Student: An exposed valine sits among mostly polar neighbours at this site on the target, a DUF4625 domain-containing protein from Pontibacter.

The target is: MKIKAMLASMVAVCMLTACEDLFEDGSMQPDGSNPSLTVNNPSNNQAVTATSGLRVNVTAVDKDKFNEINFVLTSQNSDKAVVSFKKLSDKNVVVVDTTLNMTGVAPGAYTLKISATDKRTNLSEQNVLVNVK

The starting nanobody is: EVQLQASGGGFVQPGGSLRLSCAASGSTLSVYAIGWFRQAPGKEREFVSAIRLSGDGDSYYADSVKGRFTISRDNSKNTVYLQMNSLRAEDTATYYCAPLYNSKSNSYYNYWGQGTQVTVSS

Predicted starting complex, target first:
Amino acid sequence: MKIKAMLASMVAVCMLTACEDLFEDGSMQPDGSNPSLTVNNPSNNQAVTATSGLRVNVTAVDKDKFNEINFVLTSQNSDKAVVSFKKLSDKNVVVVDTTLNMTGVAPGAYTLKISATDKRTNLSEQNVLVNVK
Amino acid sequence: EVQLQASGGGFVQPGGSLRLSCAASGSTLSVYAIGWFRQAPGKEREFVSAIRLSGDGDSYYADSVKGRFTISRDNSKNTVYLQMNSLRAEDTATYYCAPLYNSKSNSYYNYWGQGTQVTVSS
Repeated sequence: MKIKAMLASMVAVCMLTACEDLFEDGSMQPDGSNPSLTVNNPSNNQAVTATSGLRVNVTAVDKDKFNEINFVLTSQNSDKAVVSFKKLSDKNVVVVDTTLNMTGVAPGAYTLKISATDKRTNLSEQNVLVNVK
Repeated sequence: EVQLQASGGGFVQPGGSLRLSCAASGSTLSVYAIGWFRQAPGKEREFVSAIRLSGDGDSYYADSVKGRFTISRDNSKNTVYLQMNSLRAEDTATYYCAPLYNSKSNSYYNYWGQGTQVTVSS
């Protein structure tokens, strides 16, 4: 019953030790191969209603497989999320095309933050302004 | 800011070929990849292909075009190409090229330009 779990642990430890030329400072810094994003929808300053929802159409590509694409809507006067949505993926191309539920979202100015994280902890973010009527 | 101009569309028979060009001007410092997207009348814009501008130039394809389309770049001309072979009627669309970014900065890059029309019909 002694086990191969120890071998997996040793591999994980080797992955965490600094290799000289792969890591700029030995911290959690990205390796320079960040996800690339474009936001097809919404348009900046797009007007929506809570009843219509918020369509999001985003394309992300990366040579490293993705972990997640995260969507967070916040009022411009607060850092409290009023809508959150996450798409998990382990592919090199991720397309998200869905409509976020906006039930209960008050009229006002909002920021949609779109974050893409790959399996190597690289991060890319974009923000889009949204007006809820 | 980067400006992208798509060209090379036209009318072609099924099974035919076209090569699209996406010429970049202005600053590409923050642009990590250039992608092709297409939109048929009455349909949503969809991803076609993308290529990284640095490194080995990793390429990405939608499943519907894998094996038929090839994306490439010529950095000396600041141009990305989409070679489209074995064209089908369902490839009929306006084709757009657009930048993909990896910045953490606030960025609103929904400019699509005019695109270039590809029509595949007998």

How do they meet?

Tutor: Numbering each chain sequentially, that valine is V61, covered by binder F47, A50, Y60 and L100. The binder's CDR3 loop makes backbone hydrogen bonds to target L37, T38 and E125, and its framework E44 forms a salt bridge with target R55. All structures and outcomes here are model predictions, untested by experiment.

Student: What does Y32R+N106Q do to the binder?

Tutor: Predicted binding is reduced. Binder Y32 in CDR1 originally grazes target G32 and S36, while N106 in CDR3 hydrogen-bonds to target N127. The changed binder cannot be placed reliably, so the cause is unclear. The start remains the running best.

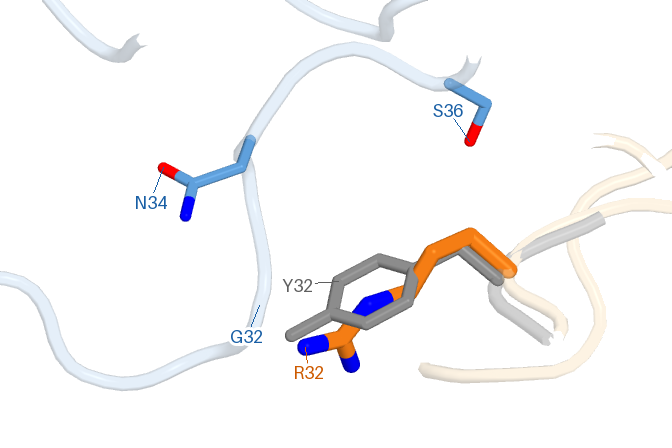
Y32R near target G32, N34 and S36, with the old side chain gray, the new one orange and target residues blue. Each close-up shows one of several predicted models, with close polar atoms joined by dashes; a bond that most other predictions lack is treated as absent in the text.

Student: And A50I+L100V?

Tutor: This is a poorer predicted binder, and it is dropped. Binder A50 in CDR2 rests on target V61, and binder L100 spans target S36, L37, T38 and V61. Side chains that branch near the backbone may fit badly here, but no dependable pose supports that inference.

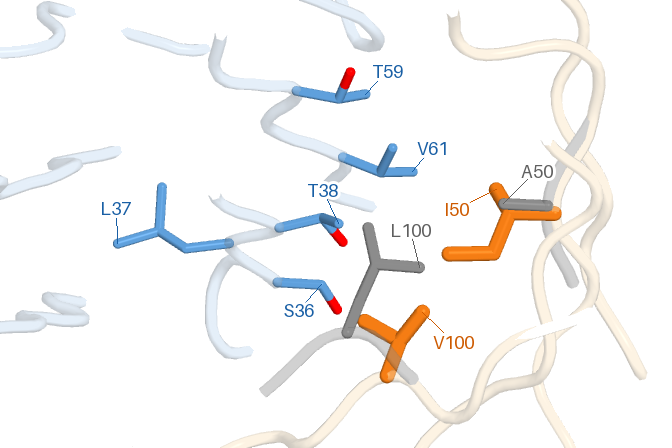
A50I+L100V beside target S36, L37, T38, T59 and V61.

Student: What about Y32N+S103H?

Tutor: Predicted binding is greatly improved, making this the running best. Where tyrosine only brushes the surface, binder N32 hydrogen-bonds to target S36 and the N34 backbone. Binder H103 keeps serine's backbone bond to target E125 and adds packing against Q126. A compact amide plausibly suits that polar patch, although either change could supply the gain.

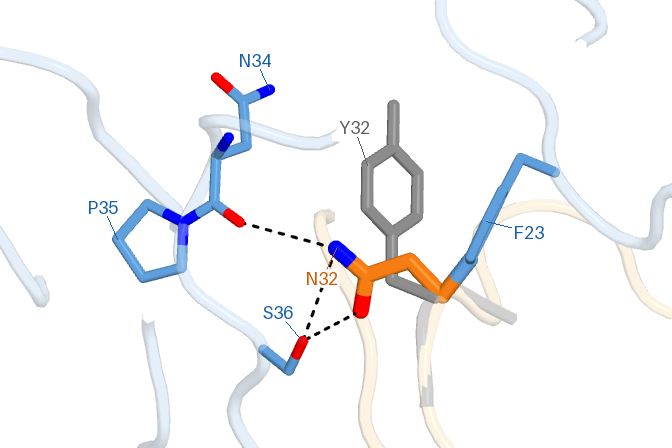
Y32N, superimposed, near target N34, P35 and S36.

Student: How does N32F+N106T fare?

Tutor: It is predicted to be damaging and is not kept. Binder F32 loses the hydrogen bonds to target N34 and S36, which a phenyl ring cannot make. That seems the likelier cause, since binder position 106 now only skims target N127 with either side chain.

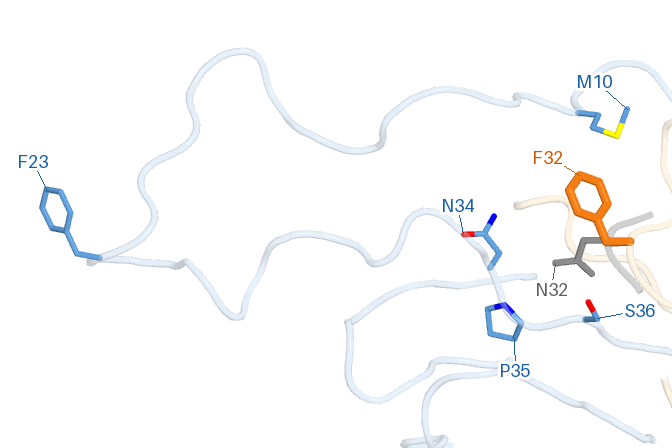
N32F near target N34, P35 and S36.

Student: What happens with L29E+N102H+H103L?

Tutor: Predicted binding is about unchanged, so the running best stays. Binder position 29 makes no lasting contact either way. In a shifted pose, binder H102 replaces faint contacts with hydrogen bonds to target N34, L123, S124 and E125. Binder L103 lies against target S124 and E125, giving up the E125 backbone bond and Q126 packing. Gains and losses may cancel.

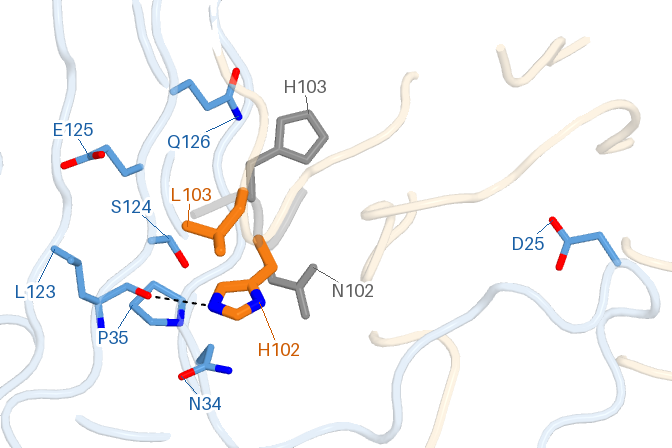
N102H+H103L among target N34, L123, S124, E125 and Q126.

Student: And T28I+H103Y?

Tutor: Predicted binding is reduced, and neither change is kept. Binder Y103 only grazes target S124 and E125, without histidine's backbone bond or packing. Binder position 28 has no stable contact before or after, so the larger ring is the likelier problem.

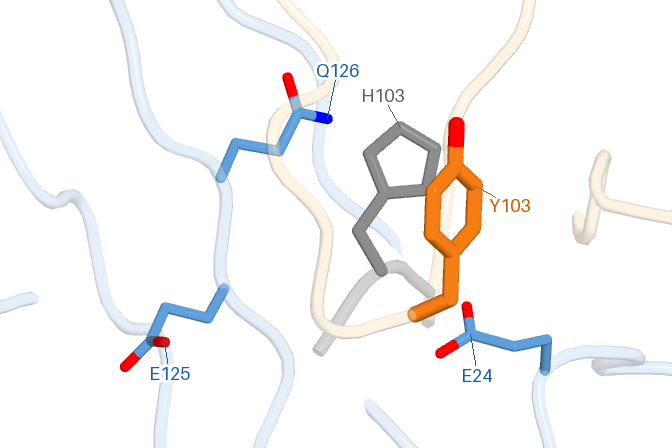
H103Y beside target E125 and Q126.

Student: What does A50V+Y108R give?

Tutor: A poorer predicted binder, which is set aside. Binder Y108 lies against target V39 and V128 and bonds to the P42 backbone, whereas arginine just reaches target Q126. Binder V50 still meets target V61, but the pose moves and binder F47 loses that valine. Crowding, lost aromatic packing or both could be responsible.

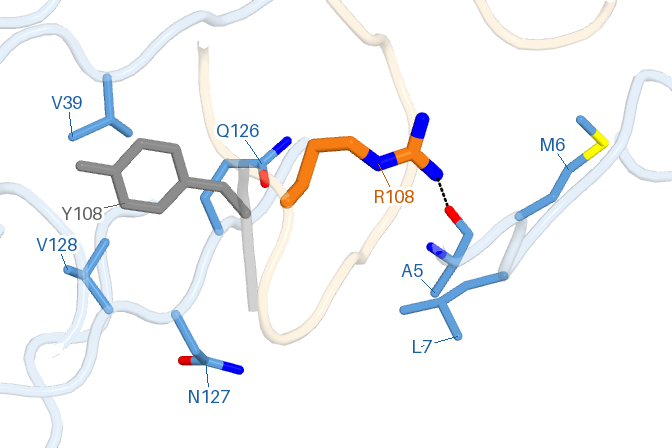
Y108R near target V39, Q126 and V128.

Student: How about L100Y+Y101L+Y108W?

Tutor: That is predicted to be severely damaging, so the running best stands. The original CDR3 residues cover target S36 to T38, pair with the L37 backbone, and contact V39 and V128. Larger rings might not fit, but the model finds no trustworthy arrangement to judge from.

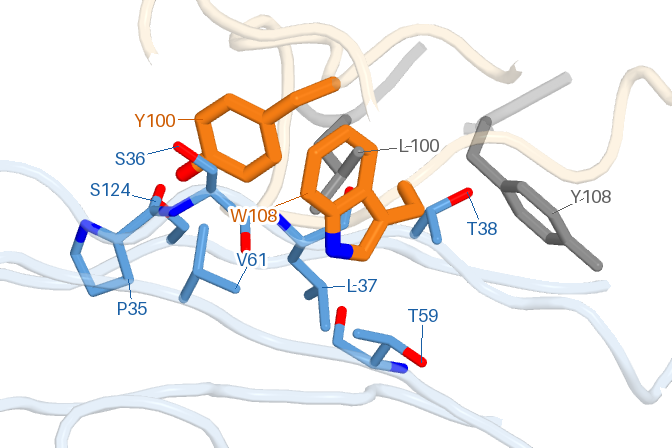
L100Y+Y108W, superimposed, near target S36, L37, T38, T59 and V61.

Student: And S54R+L100M?

Tutor: This is a better predicted binder and becomes the running best. Binder M100 keeps leucine's contacts with target S36, L37 and T38 and also reaches T59 and V61, perhaps because its flexible, unbranched chain can lie across both strands. Binder N102 gains hydrogen bonds to the backbone of target P35, L123 and E125. Binder position 54 goes from brushing target G32 to no steady contact, so methionine is the likelier contributor, though it is not tried alone.

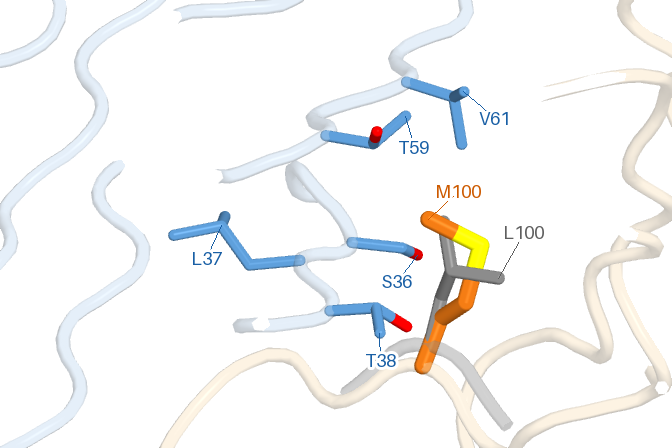
L100M beside target S36, L37, T38, T59 and V61.

Student: What comes of Y101Q+N102W?

Tutor: The pair is predicted to be tolerated, without displacing the running best. Binder Q101 retains the bond to target L37, which uses only backbone atoms. Binder W102 trades asparagine's hydrogen bonds for packing against target P30, D31 and N34, possibly an even exchange.

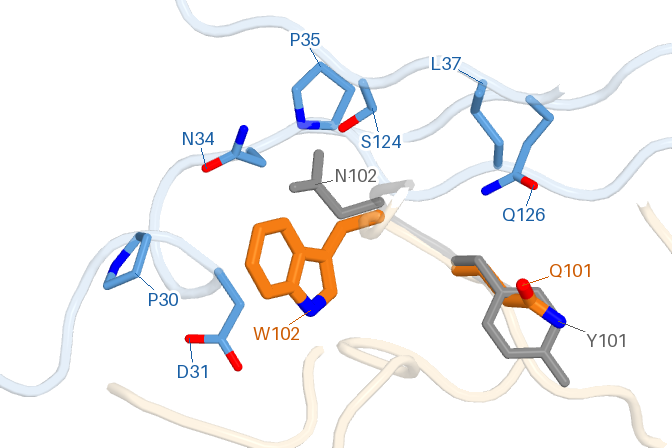
Y101Q+N102W near target P30, D31, N34 and L37.

Student: And A98L+N102W+N106H?

Tutor: Predicted binding is essentially unchanged, and nothing carries forward. Here binder W102 rests on target N34 and keeps its backbone bonds to target S124 and E125, losing those to P35 and L123. Binder positions 98 and 106 hardly touch the target before or after.

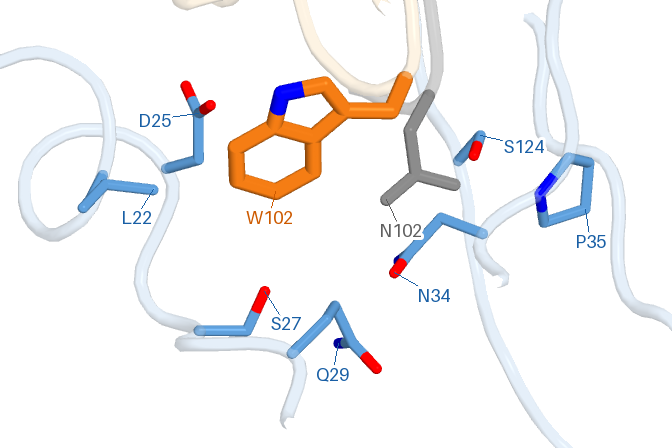
N102W, superimposed, near target N34, P35 and S124.

Student: What is the effect of K104Y+S105N?

Tutor: It is predicted to be tolerated, leaving the running best in place. Binder K104 pairs its backbone with target E125 and N127, while tyrosine packs against both and hydrogen-bonds to N127. The pose shifts, and binder position 105, previously peripheral, takes over the backbone pairing with target N127, which may compensate.

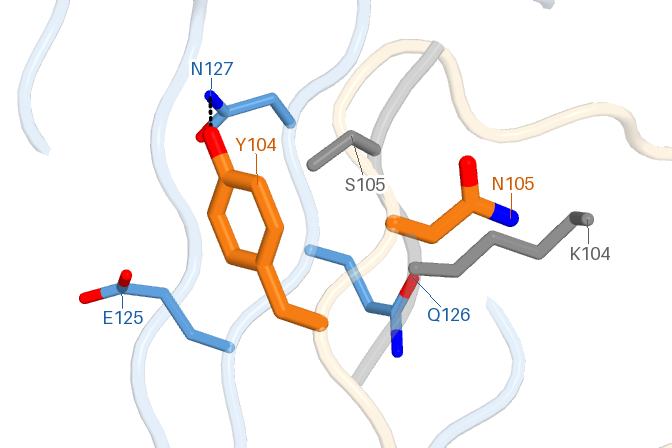
K104Y+S105N beside target E125, Q126 and N127.

Student: How does S30D+Y101W+Y108N do?

Tutor: It is predicted to be advantageous and is the new running best. Binder Y108 by now only skims target V39 and N44, whereas asparagine hydrogen-bonds to target N44 and N45, plausibly a good match between amides. Binder W101 keeps the backbone bond to target L37, and binder position 30 still lacks a steady contact. Binder Y111 also gains contacts with target T38 and V39. No single change can take the credit.

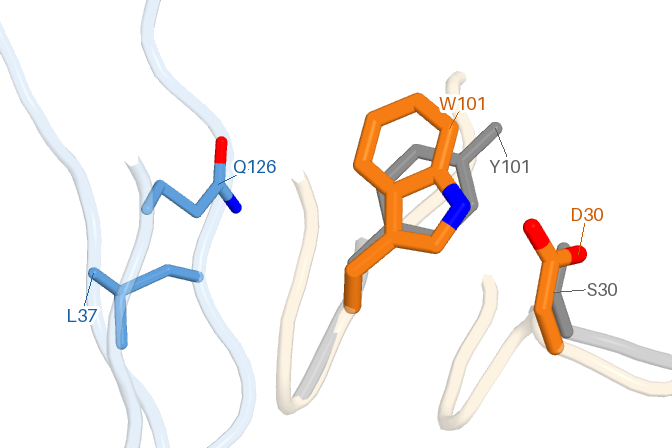
S30D+Y101W, shown with target L37 and Q126.

Student: And M100H+K104Q?

Tutor: Predicted binding is sharply reduced, so both are discarded. Binder H100 gains a hydrogen bond to target T38 but loses methionine's contact with L37. Binder Q104 loses the backbone pairing with target E125 and N127, and binder N102 loses bonds too. A polar ring may suit the V61 patch poorly, or the loosened strand pairing may matter more.

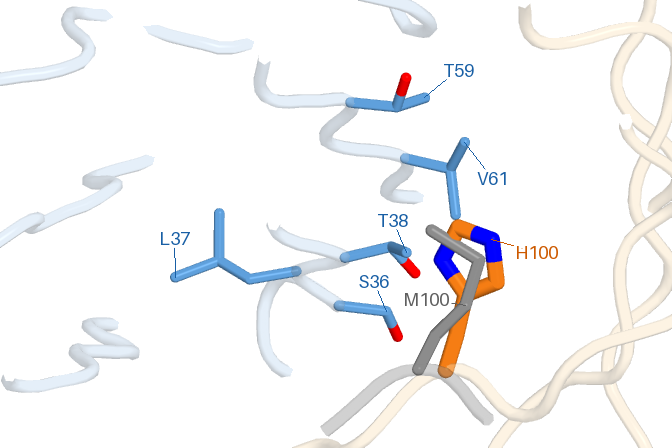
M100H beside target S36, L37, T38, T59 and V61.

Student: What about R52E+P99L+Y111I?

Tutor: This design is a poorer predicted binder. Binder R52 in CDR2 hydrogen-bonds to the backbone of target G32 and N34. Glutamate, which cannot donate such bonds, only grazes target S33 and K63. Binder I111 loses tyrosine's hold on target T38 and V39, while binder L99 preserves the backbone bond to T38. The pose also moves, so the blame is hard to divide.

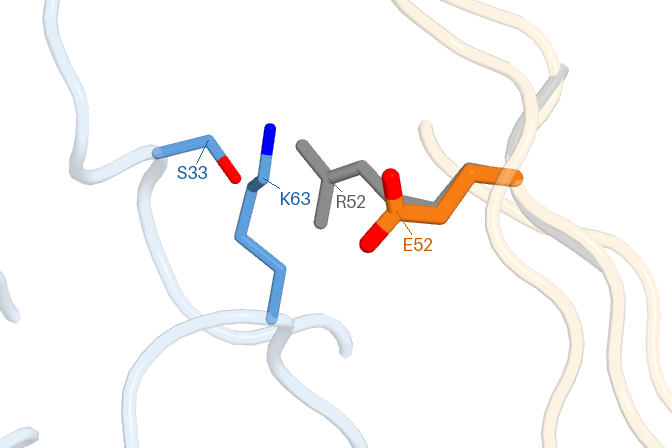
R52E, superimposed, near target S33 and K63.

Student: Which design is best overall?

Tutor: The one carrying S30D+Y32N+S54R+L100M+Y101W+S103H+Y108N, with a confidently modelled interface and predicted binding greatly improved over the start.

Its sequence is: EVQLQASGGGFVQPGGSLRLSCAASGSTLDVNAIGWFRQAPGKEREFVSAIRLRGDGDSYYADSVKGRFTISRDNSKNTVYLQMNSLRAEDTATYYCAPMWNHKSNSNYNYWGQGTQVTVSS

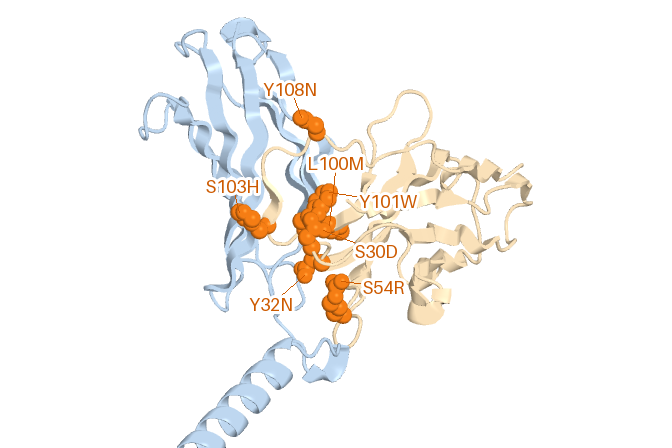
The whole final complex, with the target pale blue, the binder pale orange and side chains that differ from the start as orange spheres.

Student: So what does this target want from a binder?

Tutor: The predictions favor a nonpolar cover over target T38, T59 and V61, made by binder F37, F47, Y60, a small A50 and a flexible M100. They also favor CDR3 backbone pairing with target L37, E125 and N127. Binder positions 101 and 102 accept varied side chains, while histidine fares well at 103.

Around that core, they favor polar partners: binder N32 and R52 for the target stretch from G32 to S36, binder N108 for target N44 and N45, binder Y111 for the target V39 backbone, and binder E44 for target R55.

In the binder, they disfavor phenylalanine or arginine at 32, branched residues at 50, glutamate at 52, valine or rings at 100, tyrosine at 103, and arginine or tryptophan at 108. Because every design combines changes, each of these preferences is an inference.